# Shaping a minibinder for a bacterial macro domain

The target is a bacterial macro domain-containing protein, or possibly one domain of it. Its binding site is a mostly helical surface, bordered by loops and a short stretch of strand.

Target sequence: MEKSVLQKIEIRQGDITRLEVDAIVNAANSSLLGGGGVDGAIHRAAGPELLDECRTIGGCPTGEARITGGYRLPAAHVIHTVGPVYHRMNAARAENLLAQCYVNSLTLAAAHGVRSVAFPAISCGVYGYPIADACRVAIDSSCRFLKALPAIEKVVFILFSEGDRQVYERHLASLA

Starting binder: MKKKKFSDKSEKYFRKLLYILVKIVRKARDDNHHHHGSPIGKIHFEFARKILKILAHFVFFFQDDDDDDD

Every structure and every effect on binding here comes from computation, not measurement.

The 70-residue binder engages through two helices. The first lies against target Ala110, Ala111 and Leu149, while the second runs from target His112 past Thr107 to Val103 and Phe145. All changes are in the binder, and each mutant is built on and compared with the template, the best design so far.

## Mutant 1

Q: What happens on changing glutamate 11 to aspartate and phenylalanine 60 to leucine?

A: The pair is predicted to weaken binding, and no reliable pose emerges. In the template, Glu11 only grazes target Lys147, whereas Phe60 nestles among target Val103, Arg144, Phe145 and Ala148. Leucine may fill that space poorly, though neither change is tested alone.

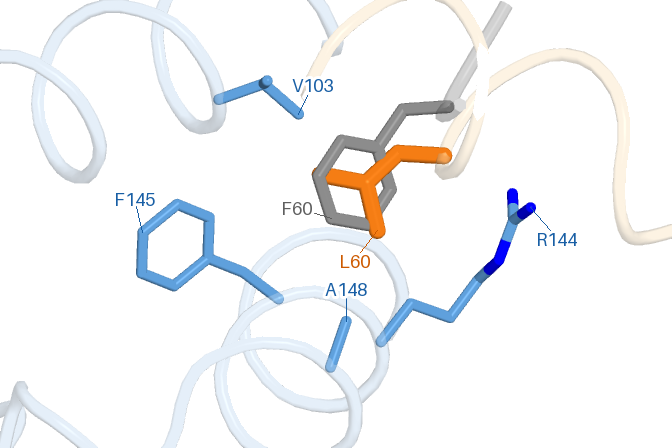
Phenylalanine 60 to leucine near target Val103 and Phe145, with the old side chain gray, the new orange and target residues blue. Only one of the repeated predictions is pictured each time, with dashes for its possible hydrogen bonds; the text follows the consensus of the predictions, so the two can differ.

## Mutant 2

Q: What about lysine 2 to alanine with histidine 57 to asparagine?

A: This mutant is predicted to bind better and becomes the template. His57 hardly reaches target Gln100, but Asn57 hydrogen-bonds to target Asn104, amide to amide. Position 2 makes no lasting contact. Binder Arg49 also gains a hydrogen bond to target His112, and binder Ala56 meets target Thr107, so the benefit may be distributed.

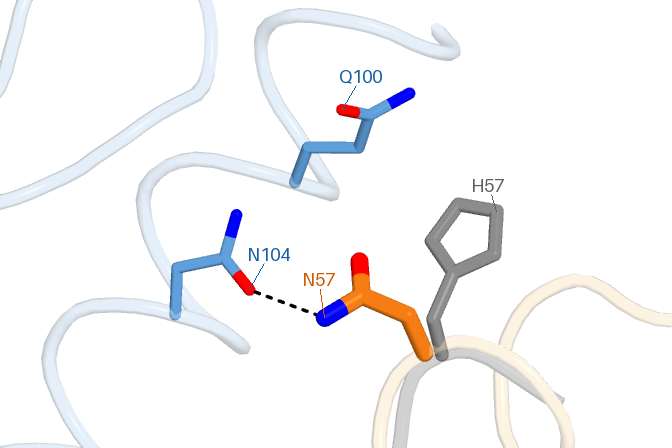
Histidine 57 to asparagine beside target Gln100 and Asn104.

## Mutant 3

Q: How do valine 25 to threonine and aspartate 65 to proline fare?

A: They are expected to enhance affinity, and both are kept. Threonine, similar in shape to valine, still rests on target Ala111, and position 65 has no steady partner. Binder Val22 regains a contact with target Ala110 lost in mutant 2, but the contacts explain little else.

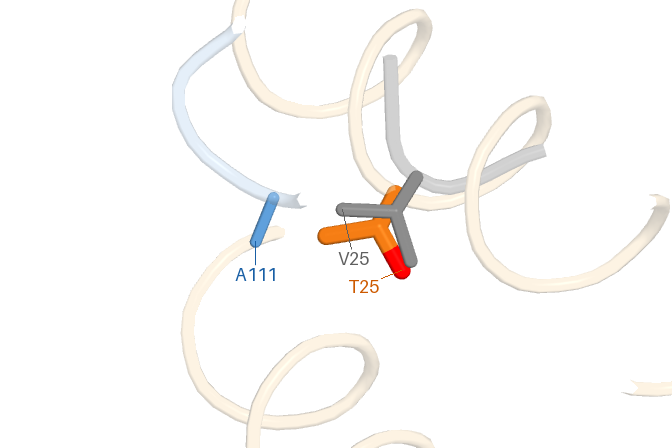
Valine 25 to threonine beside target Ala111.

## Mutant 4

Q: Suppose we change leucine 18 to tyrosine and arginine 26 to leucine?

A: Binding is predicted to be far weaker, with no dependable pose. The template's Leu18 lies against target Leu149, and its Arg26 hydrogen-bonds to the backbone of target Ala110. Tyrosine may crowd the first contact, and a leucine side chain cannot make the second.

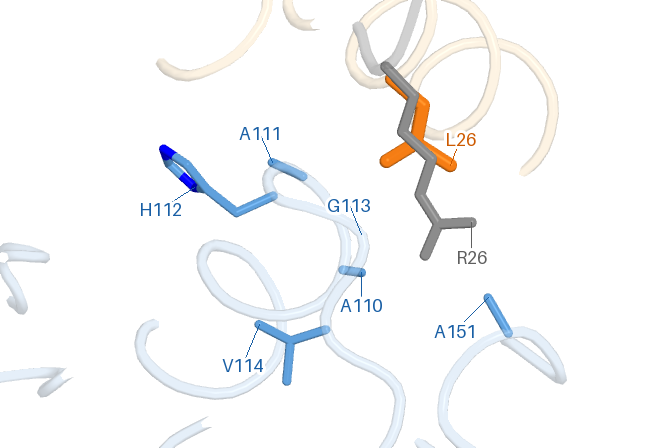
Arginine 26 to leucine near target Ala110 and Gly113.

## Mutant 5

Q: What follows from asparagine 57 to aspartate and phenylalanine 60 to methionine?

A: These changes are predicted to impair binding severely, leaving the binder's placement uncertain. Aspartate replaces the amide bonded to target Asn104 with a charge, while methionine removes the ring lying against target Val103 and Phe145. Either could be responsible.

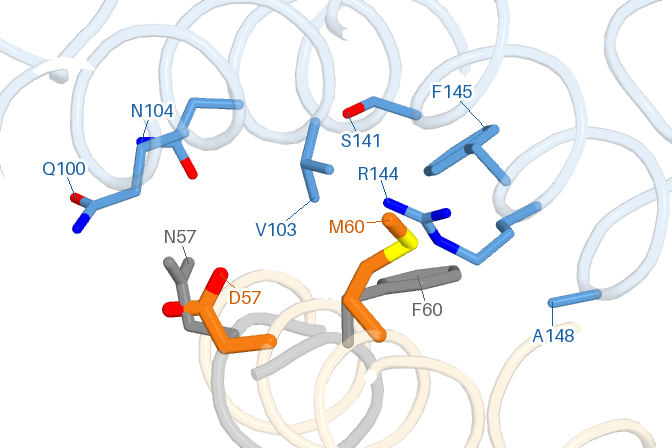
Asparagine 57 to aspartate and phenylalanine 60 to methionine near target Asn104 and Phe145.

## Mutant 6

Q: What does tyrosine 19 to glutamine do?

A: It is predicted to improve binding and is carried forward. Tyrosine merely brushes target Leu149. Glutamine lies against target Leu149 and Pro150 and hydrogen-bonds to the backbone of target Ala148, suggesting that a slender, flexible donor suits this helix end.

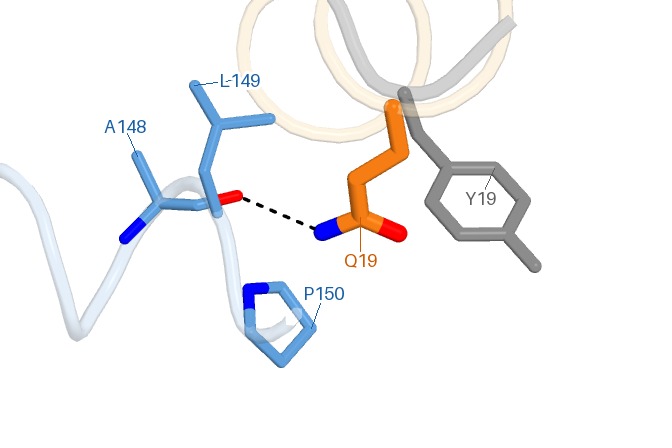
Tyrosine 19 to glutamine beside target Ala148, Leu149 and Pro150.

## Mutant 7

Q: And arginine 26 to glutamine with isoleucine 40 to lysine?

A: The pair is predicted to be neutral, so the template stays. Glutamine loses touch with target Gly113 but keeps the bond to the backbone of target Ala110, so hydrogen bonding probably matters more here than charge. Position 40 has no steady partner either way.

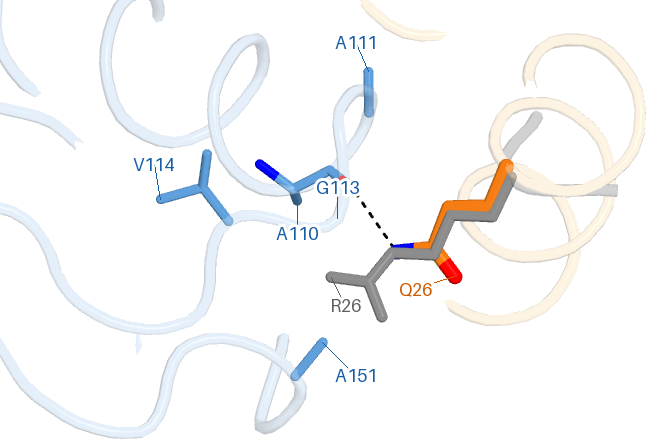
Arginine 26 to glutamine near target Ala110 and Gly113.

## Mutant 8

Q: Where do valine 59 to tyrosine and glutamine 63 to valine lead?

A: They are predicted to strengthen binding, and both enter the template. Val59 only skims target Arg144, whereas the larger Tyr59 rests on target Ala148. Position 63 remains unengaged. Binder Phe60 also gains target Leu149, and binder Asp66 meets target Arg144, so broader packing may explain the pair's effect.

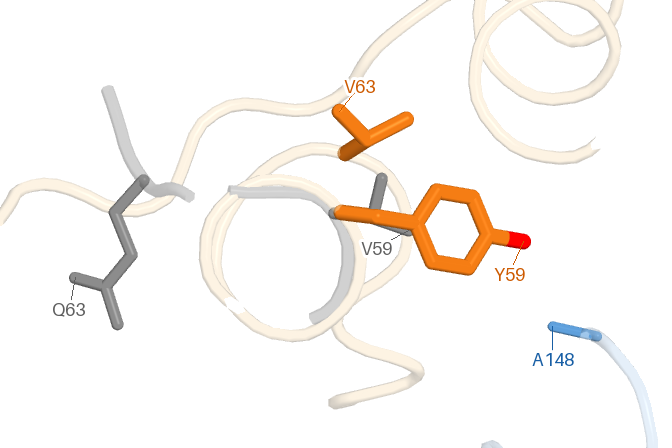
Valine 59 to tyrosine and glutamine 63 to valine, with target Ala148.

## Mutant 9

Q: What comes of alanine 56 to aspartate and proline 65 to lysine?

A: Affinity is expected to fall sharply, and no trustworthy pose is found. The template's Ala56 sits against target Thr107, where a larger, charged group may be hard to bury. Its Pro65 grazes target Arg144, which could repel lysine. The two effects are not separated.

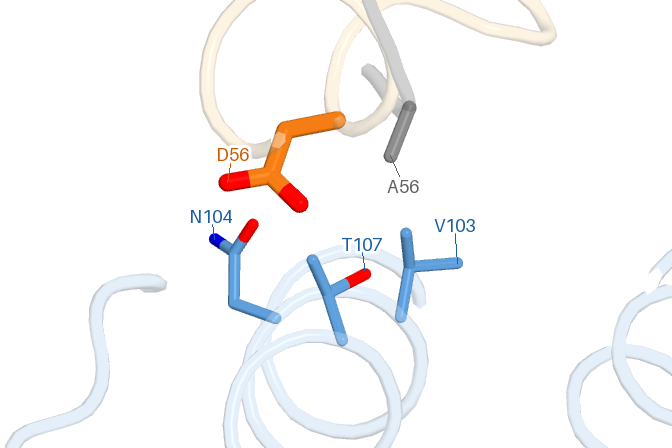
Alanine 56 to aspartate, laid onto the template's pose, near target Val103, Asn104 and Thr107.

## Mutant 10

Q: How about phenylalanine 45 to tyrosine and aspartate 66 to glycine?

A: This mutant is predicted to bind worse. Position 45 trades packing against target His112 for a hydrogen bond to it, while binder Arg49 loses its own bond to that histidine and its contact with target Ala111. Glycine also gives up most of the contact with target Arg144.

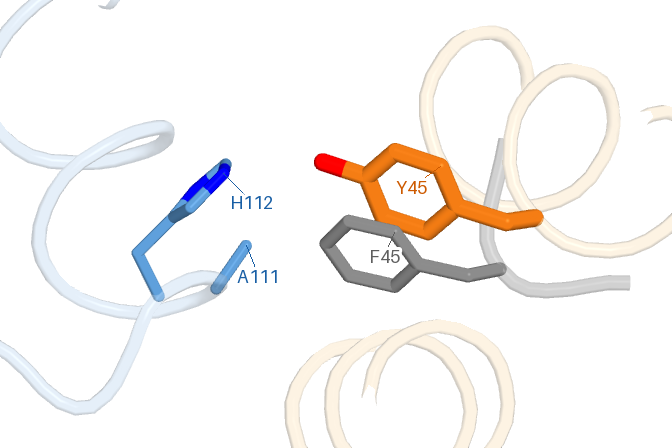
Phenylalanine 45 to tyrosine beside target Ala111 and His112.

## Mutant 11

Q: What if we change leucine 18 to arginine and tyrosine 59 to valine?

A: The combination is predicted to be strongly deleterious, with no credible pose. Arginine brings charge to a hydrophobic contact with target Leu149, and valine removes the ring resting on target Ala148. Earlier templates tolerate Val59, which casts suspicion on Arg18 without isolating it.

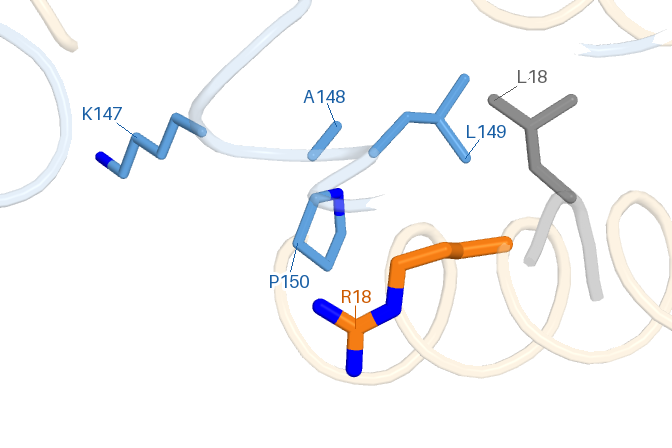
Leucine 18 to arginine, laid onto the template's pose, near target Ala148 and Leu149.

## Mutant 12

Q: What results from arginine 26 to glutamine and phenylalanine 61 to leucine?

A: Predicted binding is essentially unchanged, and neither is kept. Glutamine again preserves the bond to target Ala110. Leucine covers target Ala99, Gln100 and Val103 as phenylalanine does, so a ring seems unnecessary there. Elsewhere, new backbone hydrogen bonds to target Arg144 may offset some lost packing.

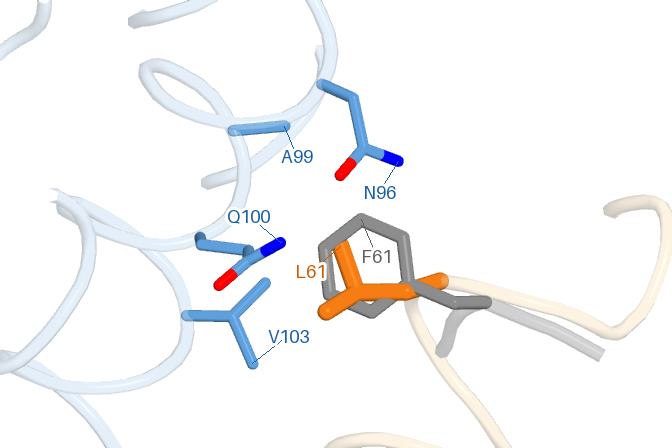
Phenylalanine 61 to leucine near target Ala99, Gln100 and Val103.

## Mutant 13

Q: How does the binder take arginine 26 to methionine and arginine 29 to leucine?

A: The changes are expected to reduce affinity. Met26 touches target Ala111 and Leu29 touches target His112, but the arginines' hydrogen bonds to the target backbone at Ala110 and His112 disappear. Nonpolar contact appears to be a poor substitute.

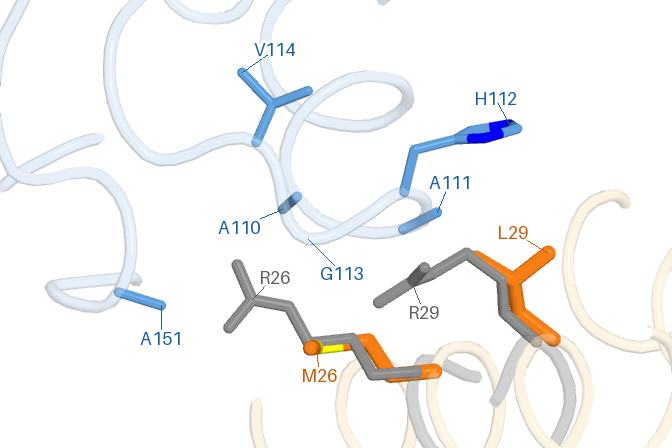
Arginine 26 to methionine and arginine 29 to leucine near target Ala110, Ala111 and His112.

## Mutant 14

Q: What do asparagine 57 to tyrosine and proline 65 to glutamine bring?

A: Weaker binding is predicted. Tyr57 leans on target Gln100 in place of the hydrogen bond to target Asn104, and position 65 loses its faint touch on target Arg144. Binder Gln19 also loses its bond to target Ala148, so the disturbance may span both helices.

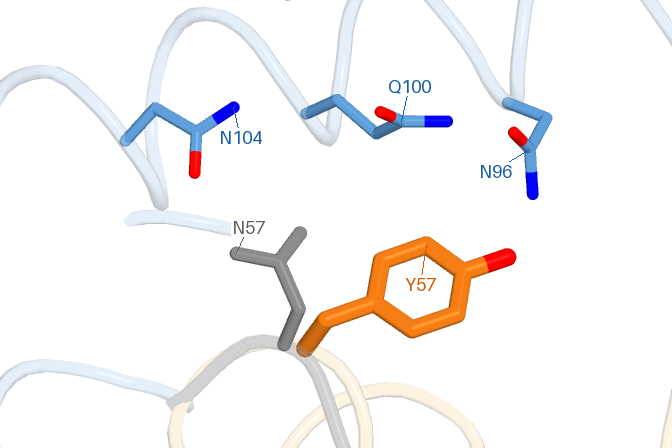
Asparagine 57 to tyrosine near target Gln100 and Asn104.

## Mutant 15

Q: And aspartate 64 to glutamate with proline 65 to glycine?

A: The predicted effect is neutral, and the template stands. The binder's longer Glu64 turns a glancing contact with target Arg144 into a salt bridge, but binder positions 65 and 66 lose touch with that arginine. Gain and loss may cancel.

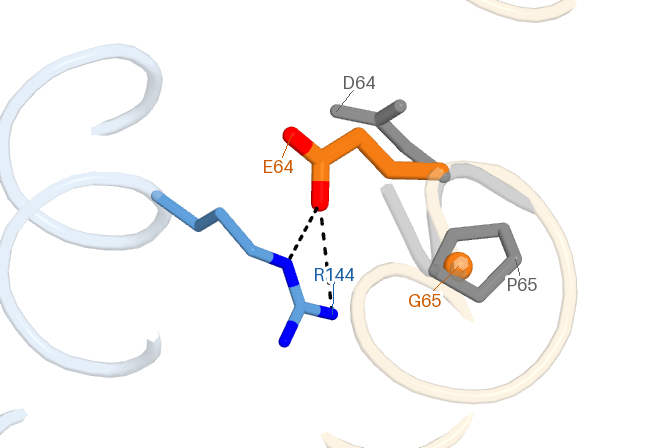
Aspartate 64 to glutamate and proline 65 to glycine beside target Arg144.

## Mutant 16

Q: What does phenylalanine 45 to tyrosine do alone?

A: It is predicted to impair binding. As in mutant 10, Tyr45 hydrogen-bonds to target His112 while binder Arg49 loses its hold on target Ala111 and His112. Binder Leu52 also leaves target Ala111. The added hydroxyl apparently displaces more than it supplies.

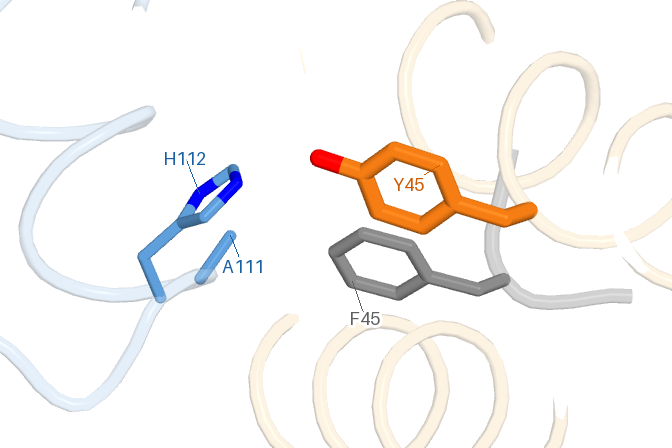
Phenylalanine 45 to tyrosine with target Ala111 and His112.

## Mutant 17

Q: What happens with arginine 26 to phenylalanine and aspartate 66 to histidine?

A: Together they are predicted to be deleterious. Phe26 lies against target His112 and Gly113 but forfeits the bond to target Ala110. His66 adds a hydrogen bond to target Arg144, seemingly too little to compensate.

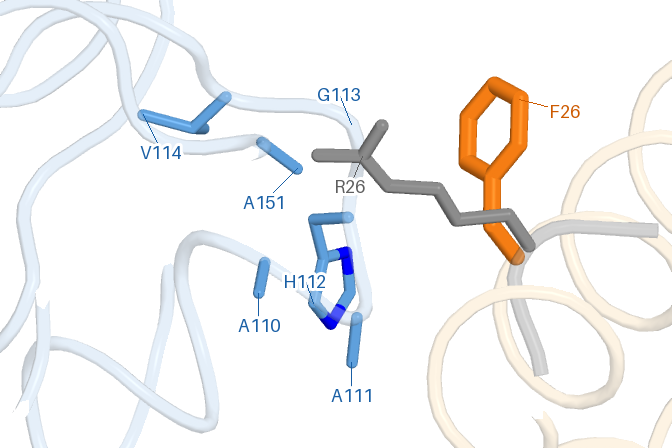
Arginine 26 to phenylalanine near target Ala110, His112 and Gly113.

## Mutant 18

Q: How do glutamate 46 to lysine and lysine 53 to isoleucine fare?

A: Affinity is expected to stay about level, and neither is kept. Binder Lys53 forms a salt bridge with target Glu64 but sits near the like charge of target Arg66. Isoleucine instead rests on target Thr107 and Leu108, plausibly an even trade. Position 46 makes no lasting contact.

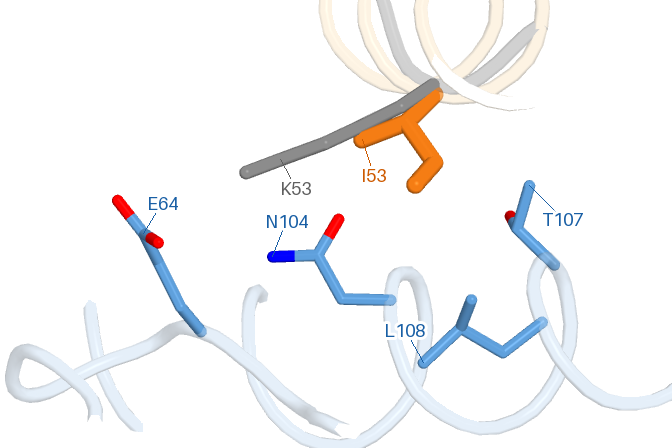
Lysine 53 to isoleucine near target Glu64, Thr107 and Leu108.

## What this target wants

The best design is mutant 8, which includes the changes from mutants 2, 3 and 6 and is predicted to bind far better than the start, with a confidently modelled interface.

Final binder: MAKKKFSDKSEKYFRKLLQILVKITRKARDDNHHHHGSPIGKIHFEFARKILKILANFYFFFVDPDDDDD

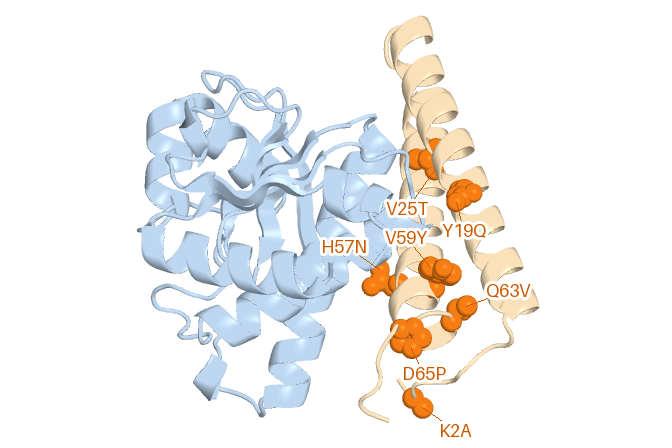
The final complex, with the target pale blue, the binder pale orange and side chains that differ from the start as orange spheres.

The predictions favor a hydrophobic face built from binder Leu18, Val22, Leu52, a small Ala56, and aromatic Tyr59 and Phe60. Around it they favor hydrogen bonders: binder Gln19, Arg29 and arginine or glutamine at 26 for the target backbone, Asn57 for target Asn104, and Arg49 alongside Phe45 for target His112. Binder positions 53 and 61 appear more permissive, accepting isoleucine and leucine respectively.

The predictions disfavor tyrosine at binder position 45. On the less direct evidence of paired changes, they also disfavor nonpolar residues at 26, tyrosine or arginine at 18, aspartate at 56, aspartate or tyrosine at 57, and loss of the ring at 60.